The surface this binder covers on the bacterial ribonuclease VapC spans two helices, a loop and a little of a strand, and forms a nonpolar patch bordered by arginines and glutamates. The binder is a 66-residue minibinder that meets it with two helices of its own. All structures and binding effects described here are computed, and none has been measured.

Target sequence: MSGFAFDTNILIDLLRGFPQARTEIERAAGRGRVWISRTVWLEIMSKGEGEGLRRAQALLSGFGIDELDEEIADRAAALRRERPGLKSPDAIILATALTRGRVLVTRNVKDFPAAMPGIRVPYTL

Starting binder sequence: MSDAEILARKARRIGELLDLLELMVIIHLRAIEDDGDEGRRIERRSFINFVKEFPSMIADVINSKN

Folding the sequences together gives this model.
């Protein structure tokens, strides 16, 4: 496993001031490099304005960014064929983590059950 | 809102920025440690650029109307 990829919901929790998200990101950074997919970047940066957006931009500046490439797109497409209810953003997020060998940190247990290999569900709210 | 309430809100917002700064230091230091010589130079530059944003973010809170 090569570092940790964070889903949008964990970063939103951090920006809302939830200490559980802060604790998880610190834990992950102590163990390896922290990443987001370009899709997570898009979801965070497409919201808000002013002070909130500037805080989000500052937060994301520290994360490595996994770009969507052909290999990730091929895997995301295959995931969607296997699971028709999996929406494209989630398929890309999962495919990115799988292709890059990241542990995906998420609260989305509906699409990413904790028992799935490479998934970490760090807390519930 | 009273002047005291405005001051307390601004202090909380600045405190949130300082908490973010601390977390971001941890994240950037990890990135620097994980890279080779060329990558460490790039990541140090990224860290410096990140730090440069904080004075203006704090100033924006101080200068805000609320």

Each mutant is compared with the parent sequence, the best design up to that point. Its changes are carried forward only if it ranks better.

## Position 30

What does R30M do in the binder's first helix?

It is predicted to be neutral. The arginine hydrogen-bonds to the backbone of target A29 and G30 and rests against target G32 and R33. Methionine gives up those bonds and simply lies against A29 and G30, which suggests that nonpolar contact can stand in for them here.

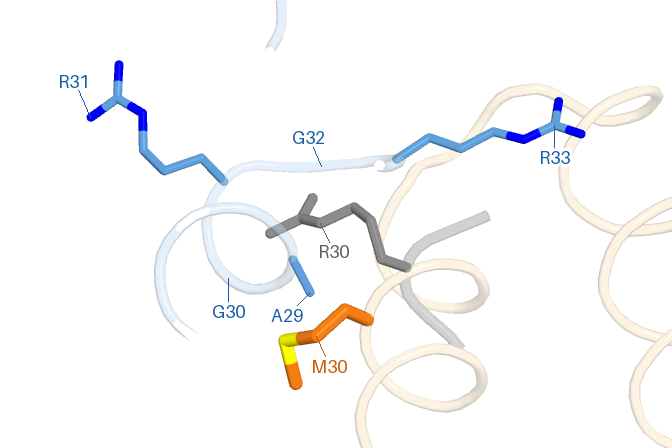
R30M beside target A29, G30, R31, G32 and R33, with the old side chain in gray, the new one in orange and target residues in blue. These views use one predicted model apiece and draw its polar contacts as dashes; only those that persist from model to model count as bonds in the text.

## Positions 20 and 57

How do L20D and M57E, one on each helix, fare together?

The mutant ranks far worse. D20 trades leucine's contact with target L59 for a salt bridge to target R55, while E57 loses methionine's hold on target R54, R55 and A58. Binder R13 and L17 lose their partners too. Acids seem poor replacements for this nonpolar packing, even beside arginines, though neither change can be blamed alone.

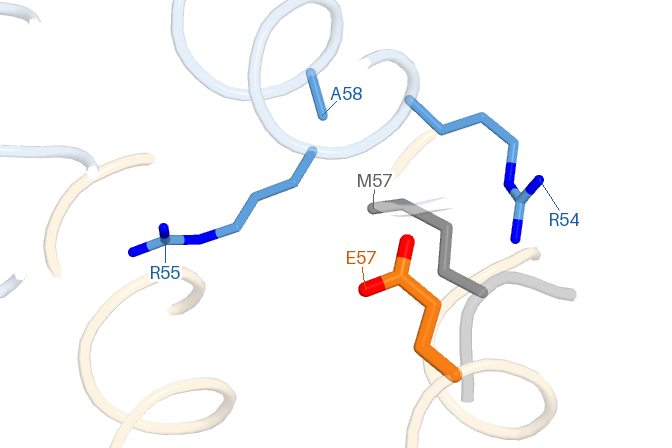
M57E with target R54, R55 and A58.

## Positions 26 and 57

What happens when I26T in the first helix joins M57R in the second?

The predicted effect is strongly negative. T26 loses isoleucine's contact with target E26, and R57 only grazes target E51, R54 and R55. Binder R13, L17 and L20 also lose contacts. A positive charge beside two target arginines may unsettle this end of the interface, but the threonine could contribute as well.

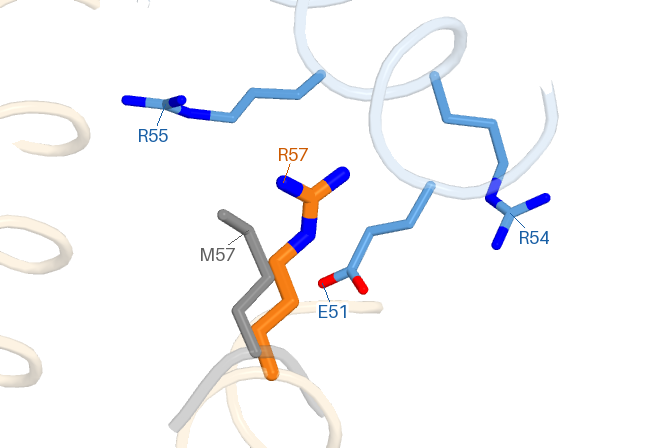
M57R near target E51, R54 and R55, with the parent binder laid onto the mutant's pose.

## Position 23

Does L23A, in the first helix, make a difference?

Yes, it is expected to hurt. Leucine nestles among target L14, R22, I25 and E26, whereas alanine scarcely reaches the first two. Binder L20 shifts from target L59 to L14. A lone methyl group probably leaves too much of this hollow empty.

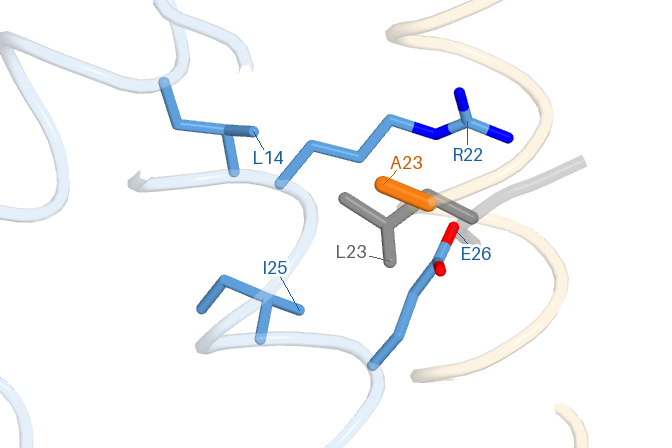
L23A among target L14, R22, I25 and E26.

## Position 50

Where does F50M, on the second helix, rank?

It ranks better and becomes part of the parent sequence. Phenylalanine presses on target A58, while methionine only brushes A58 and S61. Meanwhile binder H28 gains hydrogen bonds to target S61 and the backbone of G62. The slimmer, more flexible side chain may let its neighbours settle against the target helix.

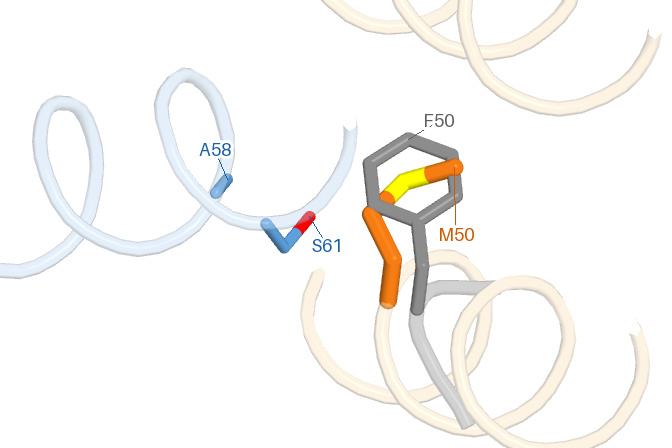
F50M beside target A58 and S61.

## Positions 24 and 46

What comes of pairing M24S in the first helix with S46K in the second?

The pair is predicted to be beneficial, and both changes are kept. Serine retains only a trace of methionine's contact with target A58 and L59, and binder position 46 just skims target S61 before and after. The contacts do not explain the gain, and neither change is tested alone.

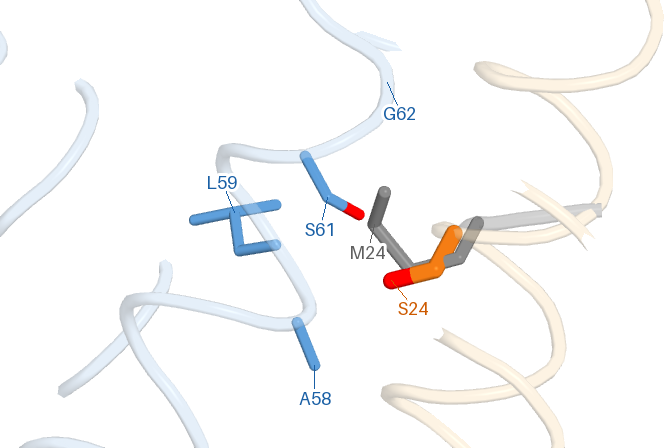
M24S with target A58, L59, S61 and G62.

## Positions 23 and 56

How does the binder respond to L23Y and S56W, one per helix?

This mutant ranks far worse, and it cannot be placed reliably on the target. In the parent sequence, L23 fills the hollow by target L14 and I25, and S56 hydrogen-bonds to target R54. Tyrosine may be too large for that hollow, but the tryptophan's share is unknown.

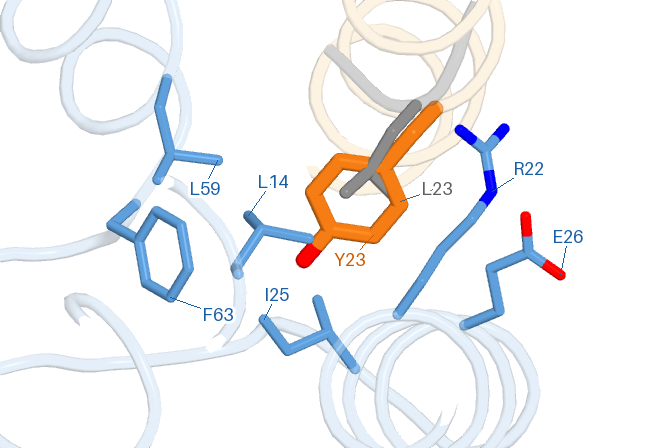
L23Y laid onto the parent's pose, with target L14, R22, I25, E26, L59 and F63.

## Position 26

What is the effect of I26N in the first helix?

The ranking hardly moves. Isoleucine leans on target E26, and asparagine finds no lasting partner. Contact between a nonpolar side chain and this charged edge of the site appears to be worth little.

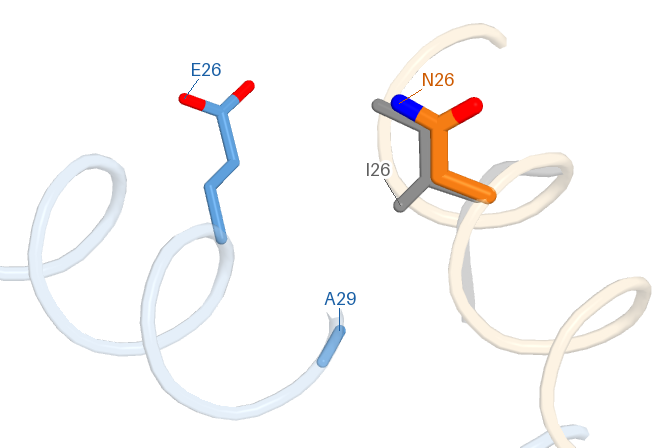
I26N near target E26 and A29.

## Positions 13 and 57

And R13Y in the first helix, combined with M57L in the second?

Together they are predicted to be deleterious. Tyrosine drops the salt bridge to target E51 and makes no stable contact in its place. L57 still lies against target R54 and also reaches E51, though binder E53 loses a backbone hydrogen bond with R54. The missing charge pair is a plausible cause, but the two effects cannot be separated.

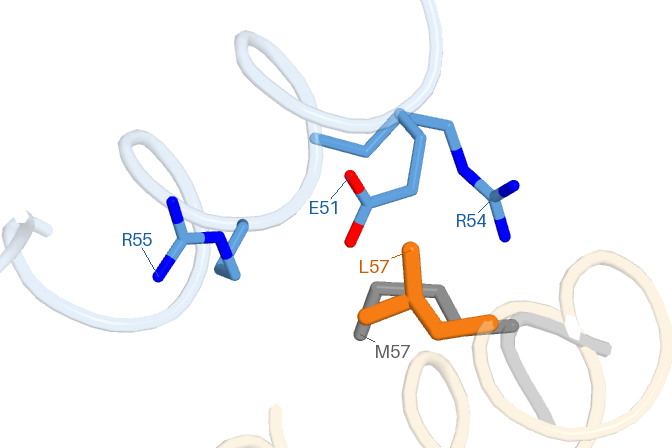
M57L with target E51, R54 and R55.

## Positions 43 and 53

What if E43Y and E53Q replace two acids on the second helix?

The predicted effect is neutral. Both salt bridges, to target R33 and R54 respectively, disappear. Y43 instead hydrogen-bonds to target R33 and the backbone of F63 and covers G62, while Q53 keeps a backbone hydrogen bond with R54. The new contacts may offset the lost charges.

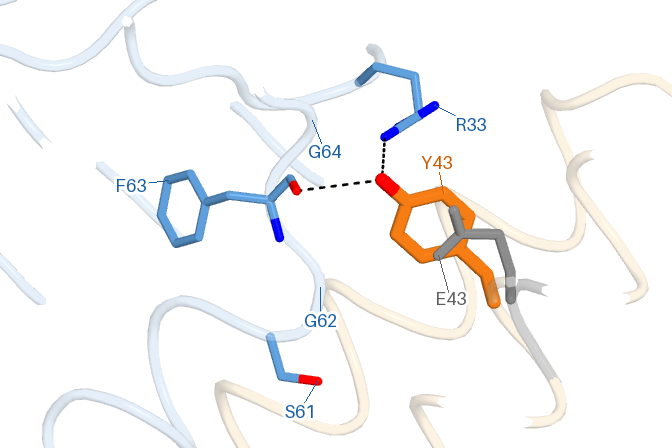
E43Y beside target R33, S61, G62, F63 and G64.

## Position 17

How does L17G, in the first helix, compare with the parent sequence?

It is expected to hurt a great deal. Leucine lies along target R55, which glycine can hardly reach, and binder L20 loses touch with target L59. The long stem of an arginine offers useful packing surface. Glycine also tends to destabilize helices, so the cost may come from both packing and folding.

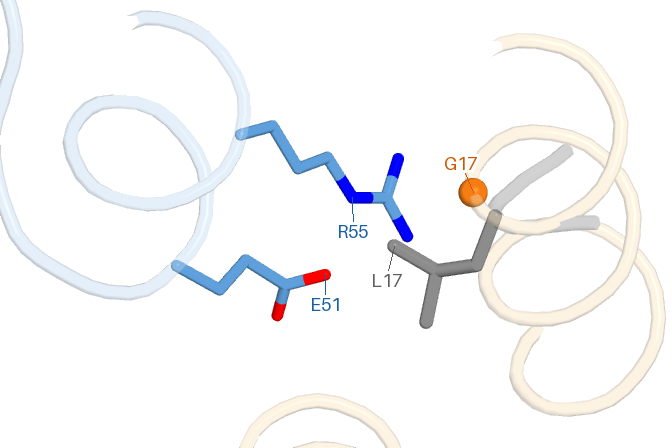
L17G near target E51 and R55.

## Position 27

What follows from I27S in the first helix?

The mutant ranks far worse, with no dependable model of the complex. Isoleucine sits in a nonpolar pocket formed by target I25, V34, G62 and F63. Serine is small and polar, so the change probably removes one of the binder's main anchors.

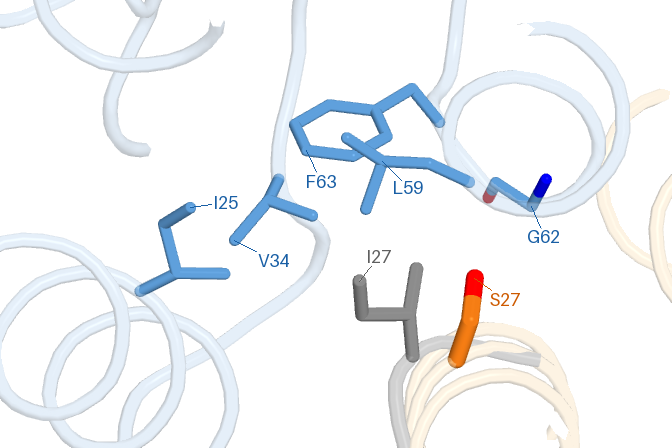
I27S laid onto the parent's pose, with target I25, V34, L59, G62 and F63.

## Position 56

Does S56E, on the second helix, shift the ranking?

No, it ranks about level with the parent sequence. A hydrogen bond to target R54 becomes a salt bridge, while binder E53 loses its backbone hydrogen bond with that residue. Binder E53 and D60 already pair with R54, so another acid may have little to add.

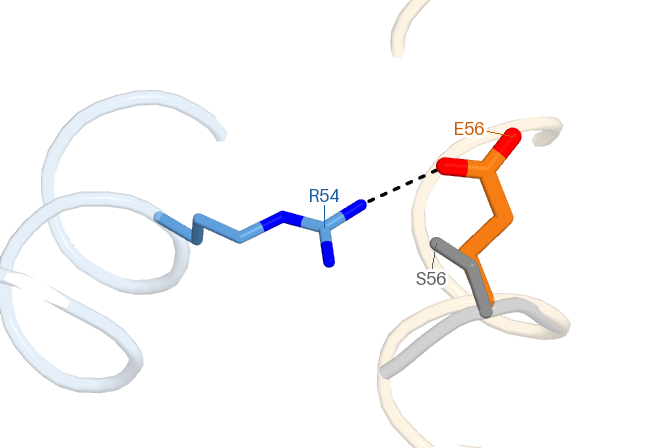
S56E beside target R54.

## Position 35

What does D35S do in the loop between the binder's helices?

It is expected to help, and it joins the parent sequence. The salt bridge to target R33 gives way to a faint touch, and binder D34 takes over from binder A31 in lying against that arginine. Serine may suit the loop's shape better, but the contacts alone do not account for the improvement.

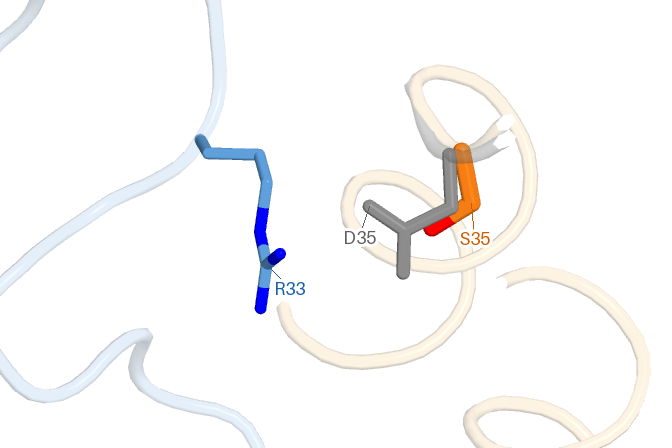
D35S beside target R33.

## Positions 20 and 57

How do L20W and M57W, a tryptophan on each helix, turn out?

They are predicted to be strongly deleterious. W20 keeps leucine's contacts with target R55 and L59 and adds L15. W57 leaves target R54 for R55 and A58 and hydrogen-bonds to E51. However, binder R13 loses its salt bridge to E51, and binder L23 slips off target I25. The two large rings may make their contacts at the expense of the surrounding fit.

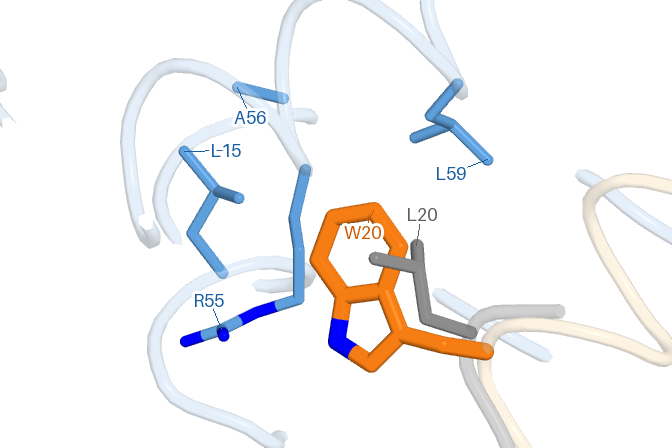
L20W with target L15, R55, A56 and L59.

## Position 22

What about E22N, in the first helix?

It is expected neither to help nor to hurt. The binder's glutamate forms a salt bridge with target R22, and asparagine hydrogen-bonds to the same residue. An uncharged polar partner seems to be enough here.

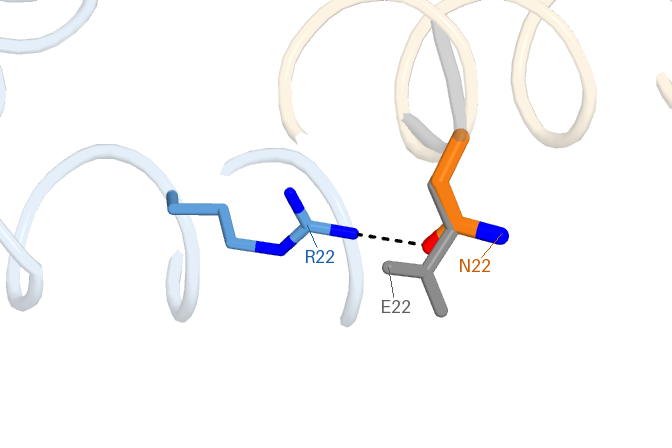
E22N beside target R22.

## Positions 28 and 34

Where does the mutant with H28N and D34T, both in the first helix, stand?

It ranks about the same as the parent sequence. N28 keeps the hydrogen bond to target S61 but loses histidine's contacts with G62, and T34 largely lets go of target R33. Binder S24 gains a hydrogen bond to the backbone of target A58, and binder A31 meets G62, which may compensate.

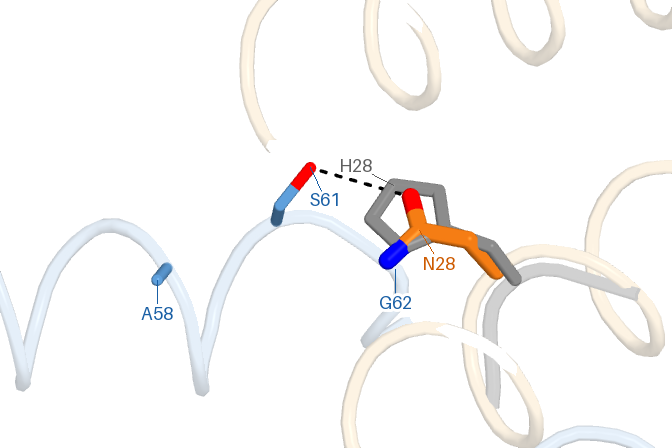
H28N with target A58, S61 and G62.

## Position 31

What is predicted for A31K, late in the first helix?

Its predicted effect is negative. Alanine only lightly touches target R33 and G62. Lysine presses against both and brings its positive charge close to R33, which loses its hydrogen bond with binder D34 and its salt bridge with binder E43. Repulsion and crowding are both plausible causes.

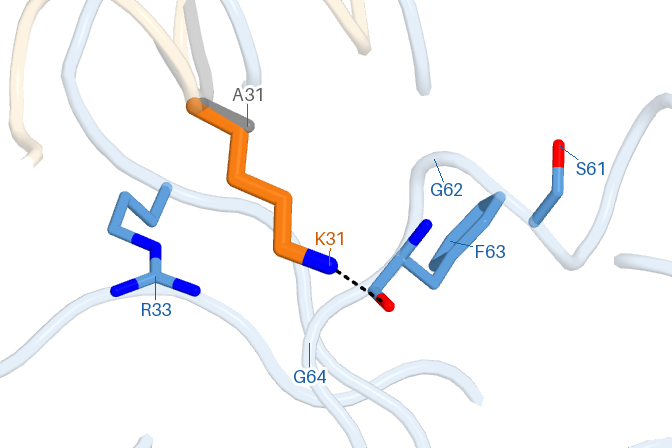
A31K among target R33, S61, G62, F63 and G64.

## Positions 50 and 53

How do M50W and E53Q fare on the second helix?

The pair ranks far worse. W50 keeps methionine's contact with target A58 and hydrogen-bonds to S61, but binder Q53 and S56 disengage from target R54. Binder F54 also loses target A58, and binder L17 loses target R55. Since E53Q is tolerated alongside E43Y, and methionine outranks phenylalanine at position 50, tryptophan's bulk is the likelier cause, although it is not tested alone.

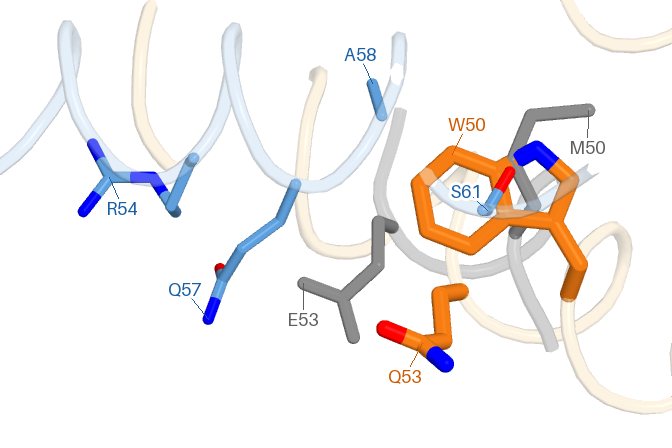
M50W and E53Q with target R54, Q57, A58 and S61.

## The resulting design

The best design carries M24S, D35S, S46K and F50M. It ranks far better than the starting binder, and its interface is predicted with confidence.

Final binder sequence: MSDAEILARKARRIGELLDLLELSVIIHLRAIEDSGDEGRRIERRKFINMVKEFPSMIADVINSKN

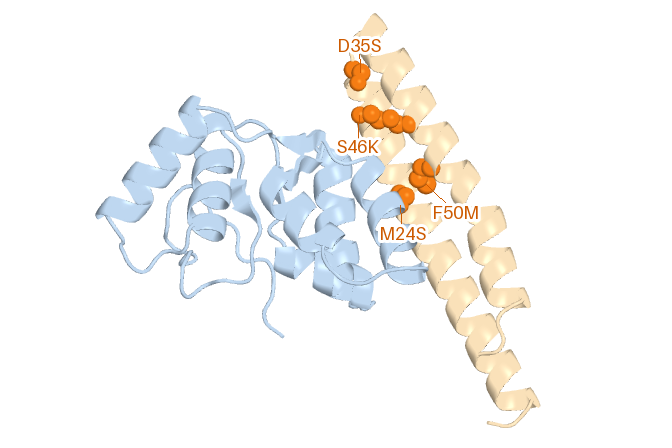
The whole final complex, with the target in pale blue, the binder in pale orange and the side chains that differ from the start as orange spheres.

## What does this target want from a binder?

The predictions favor a stripe of medium-sized nonpolar side chains on the first helix. Binder I27 fills the pocket at target I25, V34, G62 and F63, binder L23 sits by target L14, and binder L17 lies along target R55. Shrinking any of them ranks worse, and far worse for I27S and L17G. Binder L20 and M57 appear to extend this surface, though the evidence comes only from paired changes. At binder position 50, facing target A58, methionine is favored over an aromatic ring.

Around that core, the best design pairs binder R13 with target E51 and offers acidic or polar groups to target R22, R33 and R54. Several of these partners are interchangeable, as at binder positions 22 and 56, and serine is preferred to aspartate at loop position 35. Binder S24 and K46 are favored as a pair, while positions 26 and 30 tolerate the changes tried.

The predictions argue against adding positive charge beside the target's arginines, putting charges into the nonpolar core, and crowding that core with large rings, even when those rings make new contacts.